# Minibinder replacements against a DUF695 protein

A tryptophan in a loop near the C-terminus marks the binding site on this target, the DUF695 domain-containing protein of Massilia eburnea. The site also takes in a strand near the N-terminus. The structures and binding effects described here are computed rather than measured, and may be mistaken.

Target sequence: MLSYLTAQLKYQDMPLALRVRPYAEDDEIWQRLPHLVTLTHTLEEVLSDGMPMPDYNDTLFEFDGDVHDAVLADGEVFLVETFNGRRTYYACVSSTARAEKALQGLISRYATHDLQMGGKRNHAQKFYQRYRQDFKWPIAGDT

Starting binder, 67 residues: MSKKRIYRVEVTLIVVTVDESGKKDYAIFNYVVETSDLRKLFNKIEKFARDLEEGYDGTVIIKLKIE

A model of the two together, with the target as the first chain:
Amino acid sequence: MLSYLTAQLKYQDMPLALRVRPYAEDDEIWQRLPHLVTLTHTLEEVLSDGMPMPDYNDTLFEFDGDVHDAVLADGEVFLVETFNGRRTYYACVSSTARAEKALQGLISRYATHDLQMGGKRNHAQKFYQRYRQDFKWPIAGDT
Amino acid sequence: MSKKRIYRVEVTLIVVTVDESGKKDYAIFNYVVETSDLRKLFNKIEKFARDLEEGYDGTVIIKLKIE
């Protein structure tokens, strides 16, 4: 059973940090959770390479957990991308309306964070597969 | 009958590449997997390492911690 993978890469000569759920190639999750919803946090304190200042990043631990928890009723976060001053949470969900409502509650709770929602119906699988092809992480799933 | 033993395996794959200026570059993948079948897991890790070597045109260092 594979839970989460982390990756530290270079992209466009800047660091790229990923945390991902590496689903199996034939995973049925996309039938249940077909919709893409995103939450982008424009980071307040960043280094010149776009990574968050270490002490500032430590303060984000609780918020990070709250994003995951807000989505759990309707889906799950499958990718967290930190790049060029932004951290984006990508979720696959069964209902965009319910997931967006939960995330709007977070936006209200974290008024000091610069947060932007996004998403696209029926695009979670296509986005995941393209992203995985670009960065080549392992496929999940042992019995 | 008896339970299968479950192993906790921490896998680190370090892809070493050389850019056009001759500098080494690194892509680091880390994950944890639980398995009752180490041989099947090792085969998957080897395949992934070969795929990474091809995809990045580099060399992969595999580090494993097994409990």

The binder pairs its second strand with the target's strand and lays its first helix against the target's C-terminal stretch. Each mutant is compared with the parent, the best design so far. Replacements are always in the binder.

## 1. F29L/Y31I

Both aromatics sit on the second strand, F29 against target A7, L9 and W137, and Y31 against L2 and L5. The pair is predicted to diminish binding sharply. No reliable pose emerges, possibly because the smaller side chains underfill this hydrophobic surface.

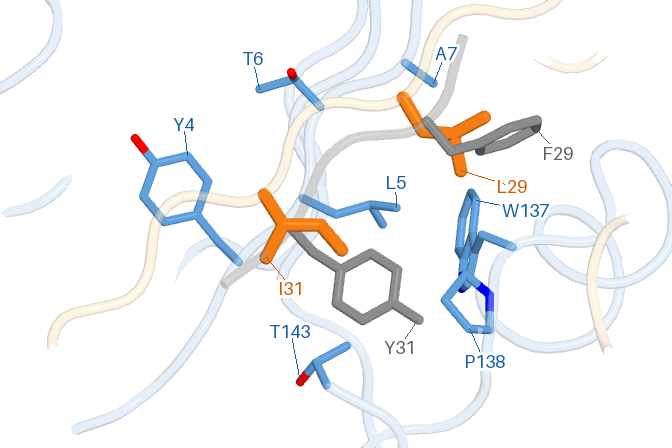
F29L/Y31I near target L5, A7 and W137, with old side chains gray, new ones orange and target residues blue. Each close-up shows one of several predicted models, with close polar atoms joined by dashes; the text counts only contacts that most of the models share.

## 2. D25E/Y26M

Earlier in that strand, D25 only grazes target K10, and Y26 grazes Q8. The predicted effect is neutral. E25 lies near the like-charged target D13, and M26 brushes Q8 and L9, so both remain peripheral.

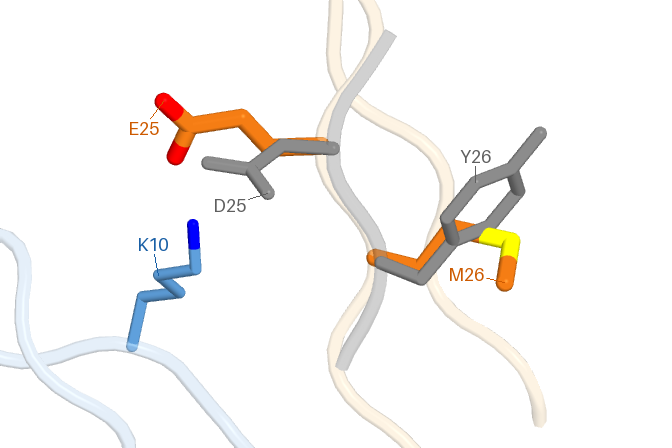
D25E/Y26M beside target K10.

## 3. D57G

D57 is a loop residue with no lasting target contact. The modelled interaction holds steady. Glycine makes no contact either, and the parent is kept.

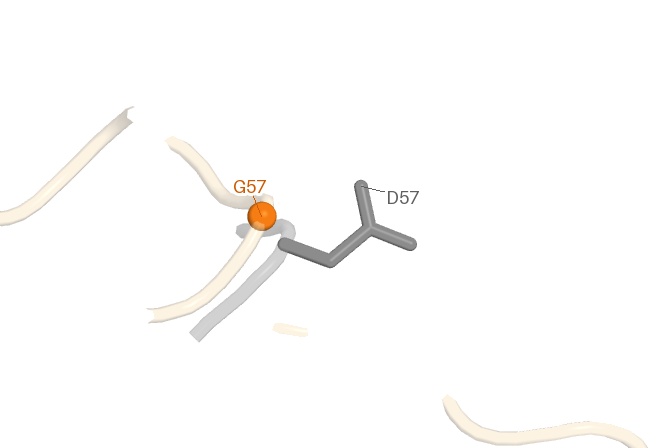
D57G, with no target residue close enough to draw.

## 4. K44A/G55L

On the helix, K44 forms a salt bridge with target D142 and hydrogen-bonds to the G141 backbone, while G55 skims K136. The modelled interaction gets weaker, and the pose is uncertain. Losing lysine's polar contacts or adding bulk at 55 could be responsible.

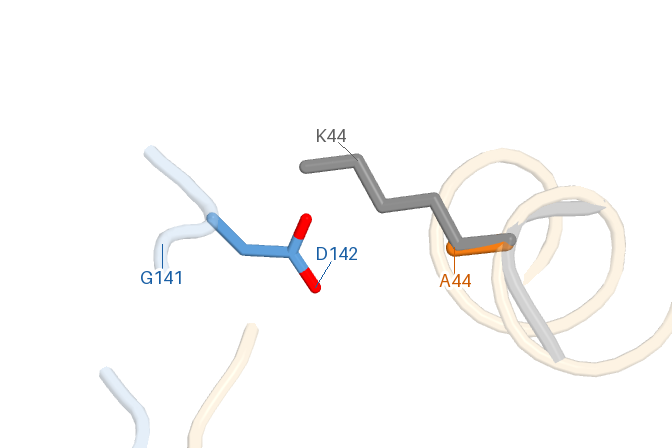
K44A laid onto the parent's pose, near target G141 and D142.

## 5. N30H/L41D

Strand residue N30 pairs its backbone with target T6, while helix residue L41 has no regular partner. The predicted effect is negative, with no dependable pose. Aspartate might destabilize the helix, but the two replacements cannot be separated.

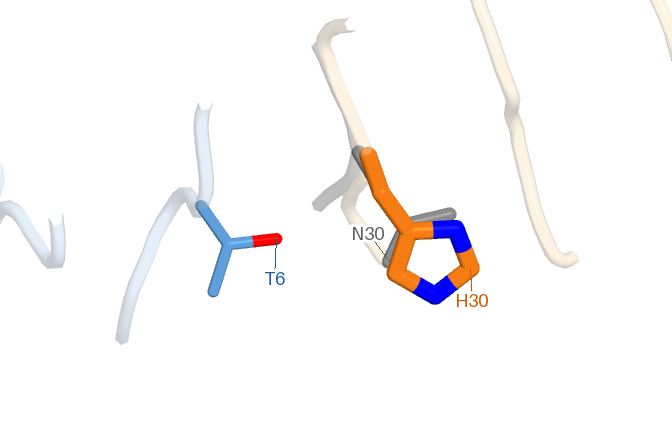
N30H next to target T6.

## 6. F29L/K44R

F29 rests on target A7, L9 and W137, and K44 holds G141 and D142. This mutant is predicted to diminish binding and has no settled pose. Arginine keeps the charge, which casts suspicion on the lost ring, although its own different shape may contribute.

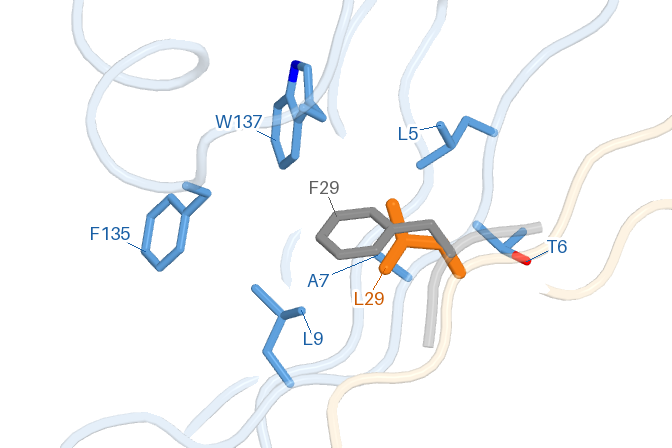
F29L among target A7, L9 and W137.

## 7. F29Q

Glutamine alone replaces the ring lying on target A7, L9 and W137. The modelled interaction gets much weaker. No trustworthy pose remains, probably because a flexible, polar amide is a poor match for this nonpolar patch.

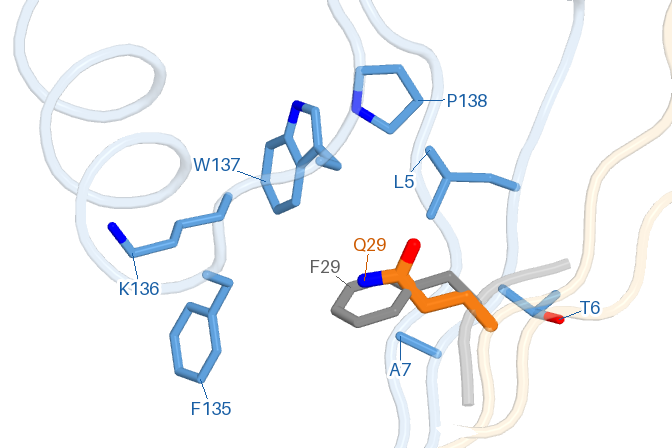
F29Q near target A7, W137 and P138.

## 8. E34V/S36Q

Strand residue E34 pairs its backbone with target M1, and S36 in the following loop has no regular contact. Predicted binding is essentially unchanged, so the parent stays. V34 keeps the backbone bond, which needs no particular side chain, and Q36 finds no partner.

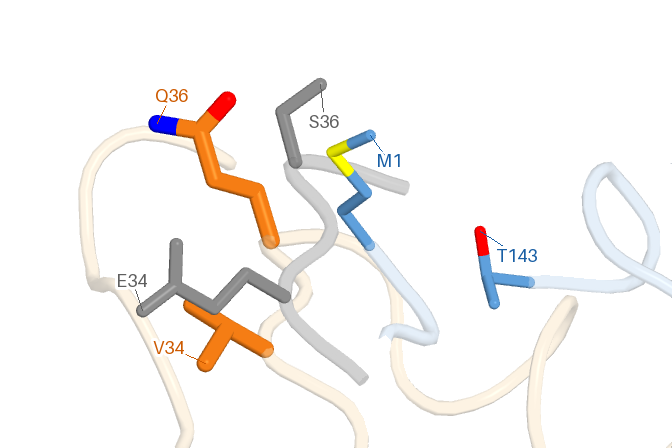
E34V/S36Q with target M1 and T143.

## 9. Y31L/V33L

These strand residues cover the target's N-terminus, Y31 touching L2 and L5, and V33 touching M1 and L2. The predicted effect is negligible. L31 still meets L5 while L33 loses contact, suggesting that packing on M1 and L2 matters little.

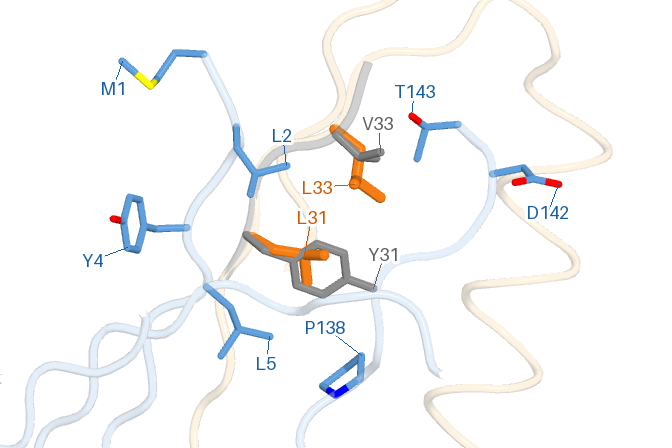
Y31L/V33L near target M1, L2 and L5.

## 10. I28W/F29A

I28 pairs its backbone with target Q8, next to F29 on A7, L9 and W137. The predicted effect is strongly negative, and the binder cannot be placed reliably. Removing the ring is a likely cause, though the bulky W28 may add to it.

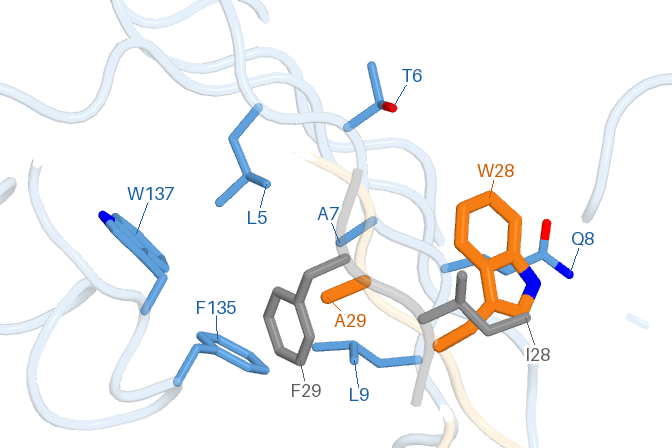
I28W/F29A near target Q8, L9 and W137.

## 11. V33Y

Tyrosine replaces the valine that touches target M1 and L2. The modelled interaction gets weaker. Y33 keeps only L2, while binder V32 gains backbone pairing with target S3, N30 a hydrogen bond to T6, and F29 contact with L5. These gains do not explain the decline.

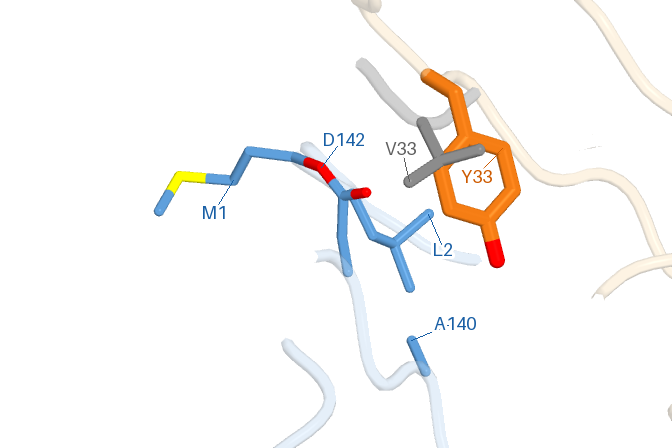
V33Y near target M1, L2 and D142.

## 12. F29V

Valine, a good strand former, takes the position facing target A7, L9 and W137. It is predicted to diminish binding and leaves the pose unresolved. Hydrophobicity alone seems insufficient here, presumably because valine lacks the ring's reach and flat face.

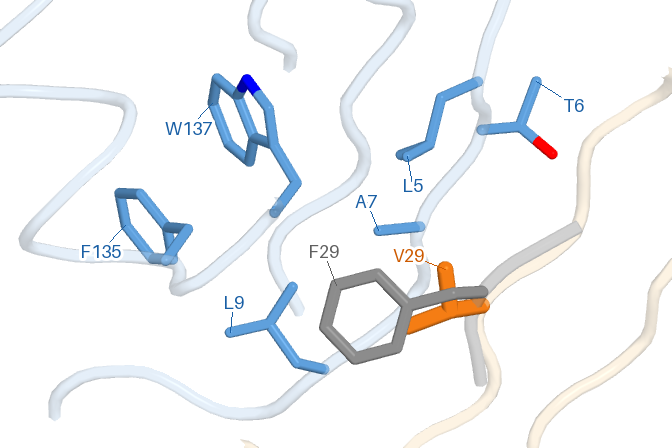
F29V among target A7, L9 and W137.

## 13. F48W

On the helix, F48 leans on target P138. Tryptophan is predicted to boost binding, and this mutant becomes the parent. W48 keeps P138, reaches A140 and hydrogen-bonds to the I139 backbone, so a polar group may suit this loop. Binder Y31 also trades target L2 for P22.

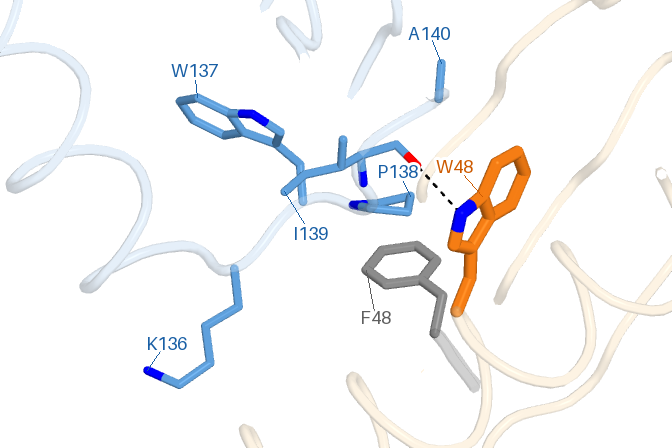
F48W against target P138, I139 and A140.

## 14. V33T/D57G

In the new parent, neither strand residue V33 nor loop residue D57 has a steady target contact. The modelled interaction gets stronger, and both replacements are carried forward. T33 hydrogen-bonds to target S3, binder V32 pairs with Y4, and W48 loses its bond to I139. Since D57G alone was neutral earlier, threonine is the likelier contributor, adding a hydroxyl to a valine-like shape.

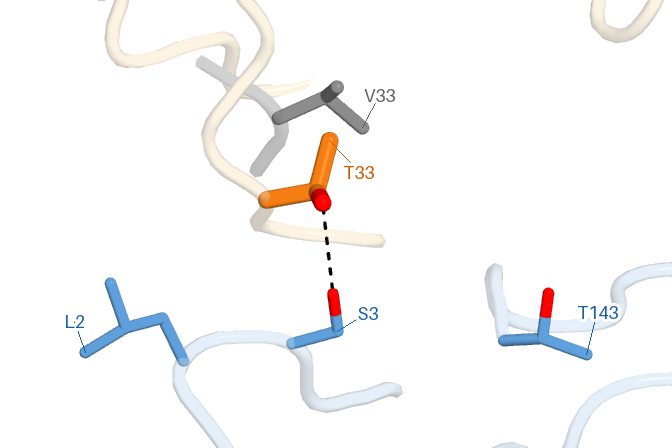
V33T near target L2, S3 and T143.

## 15. V32I

V32 lies against target Y4 and pairs with its backbone. The predicted effect of isoleucine is strongly negative. I32 bonds to S3 instead, and binder F29 loses target L5, L9 and W137. One extra methyl group apparently shifts the strand enough to unseat that ring.

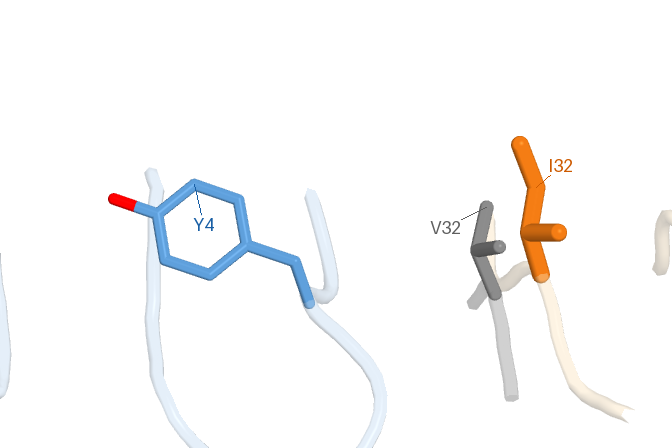
V32I beside target Y4.

## 16. L13E/Y31F

L13, on the first strand, touches target I139, while Y31 contacts S3, L5, P22 and I139. Together the replacements are predicted to diminish binding. E13 makes no lasting contact, F31 keeps only L5, and binder F29 again loses L5, L9 and W137. A charge in place of leucine may disturb the packing, but its effect is not isolated.

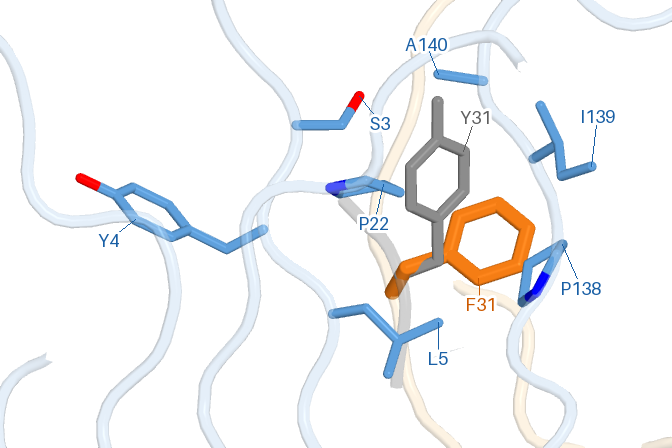
Y31F near target S3, L5, P22 and I139.

## 17. Y31F/W48D

Y31 has the same partners, and W48 now covers target P138, I139 and A140, hydrogen-bonding to the P138 backbone. The predicted effect is positive, making this the parent. F31 retains only L5 and D48 only P138. Elsewhere, binder F29 exchanges L9 for P138, A27 picks up L9, and V32 moves from Y4 to S3.

The contacts do not clearly explain the gain, and neither replacement can be credited alone. The result does suggest that position 48 needs no large ring and that L13E was the liability in the previous mutant.

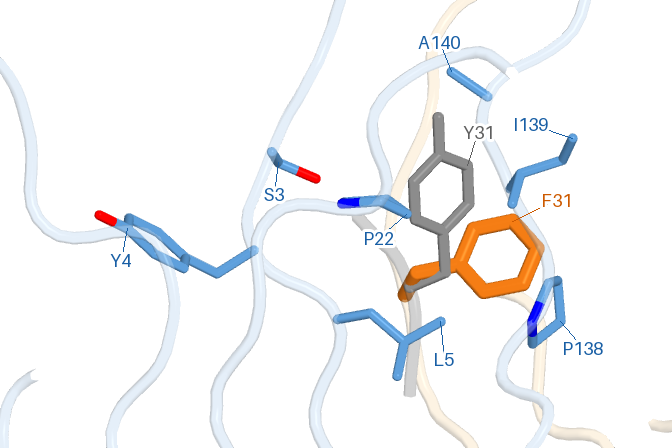
Y31F with target S3, L5, P138 and I139.

## 18. F29N

F29 now nestles among target L5, A7, W137 and P138. With asparagine, the modelled interaction gets far weaker and no convincing pose is found. A short polar side chain probably cannot bridge the target's strand and loop as the ring does.

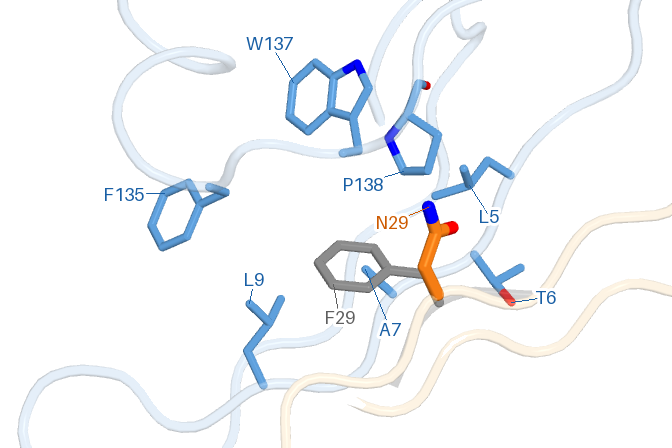
F29N laid onto the parent's pose, near target L5, A7, W137 and P138.

## 19. E34H/Y56L

Strand residue E34 just brushes target T143. On the helix, Y56 lies against F135 and K136 and hydrogen-bonds to the F135 backbone. The pair is predicted to diminish binding greatly. H34 stays marginal, L56 keeps only K136, and binder F29 and V32 lose L5 and S3, respectively. Losing tyrosine's ring and hydroxyl is the more plausible cause, though it is not tested alone.

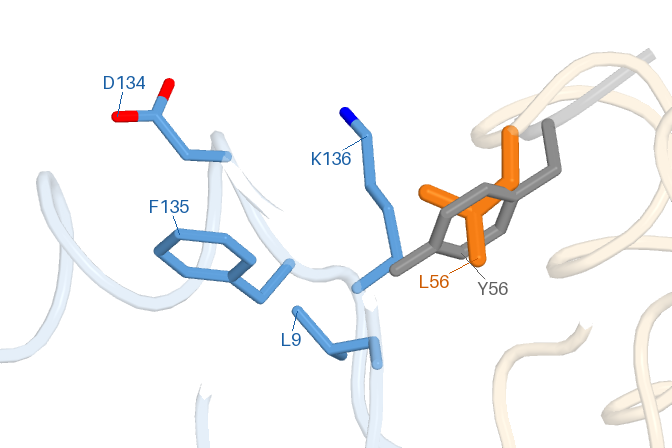
Y56L near target D134, F135 and K136.

## The best design and what the target favors

Mutant 17 is the best overall, differing from the start by Y31F/V33T/F48D/D57G. Its predicted binding is much stronger, and its interface is modelled with confidence.

Final sequence: MSKKRIYRVEVTLIVVTVDESGKKDYAIFNFVTETSDLRKLFNKIEKDARDLEEGYGGTVIIKLKIE

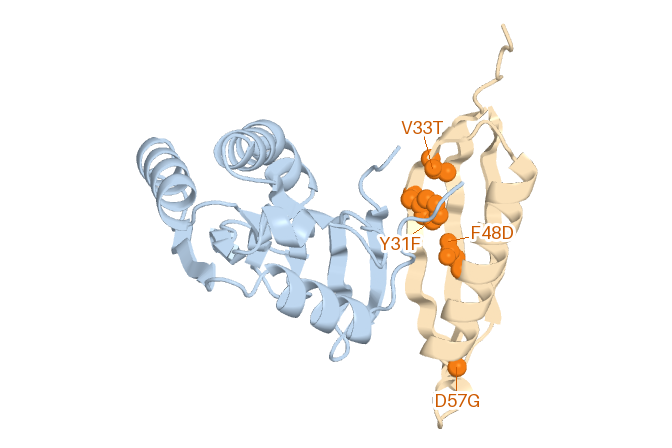
The final complex, with the target pale blue, the binder pale orange and side chains that differ from the start as orange spheres.

The predictions favor a binder strand that pairs with target Q8 and T6 through positions 28 and 30, and places phenylalanine at 29 among target L5, A7, W137 and P138. Every mutant lacking that ring fares worse, whether the substitute is aliphatic or polar. Binder position 31 seems to need only a hydrophobic side chain on target L5. Valine is preferred to isoleucine at 32, and small, polar threonine suits 33, where tyrosine is best avoided.

On the binder helix, the predictions favor keeping K44 against the target's C-terminal tail and Y56 against F135 and K136, as well as L13 on the first strand, though each is changed only in paired replacements. Position 48, over target P138, accepts tryptophan or, alongside F31, aspartate. Above all, avoid replacing binder F29 or making nearby changes that pull it away from target W137.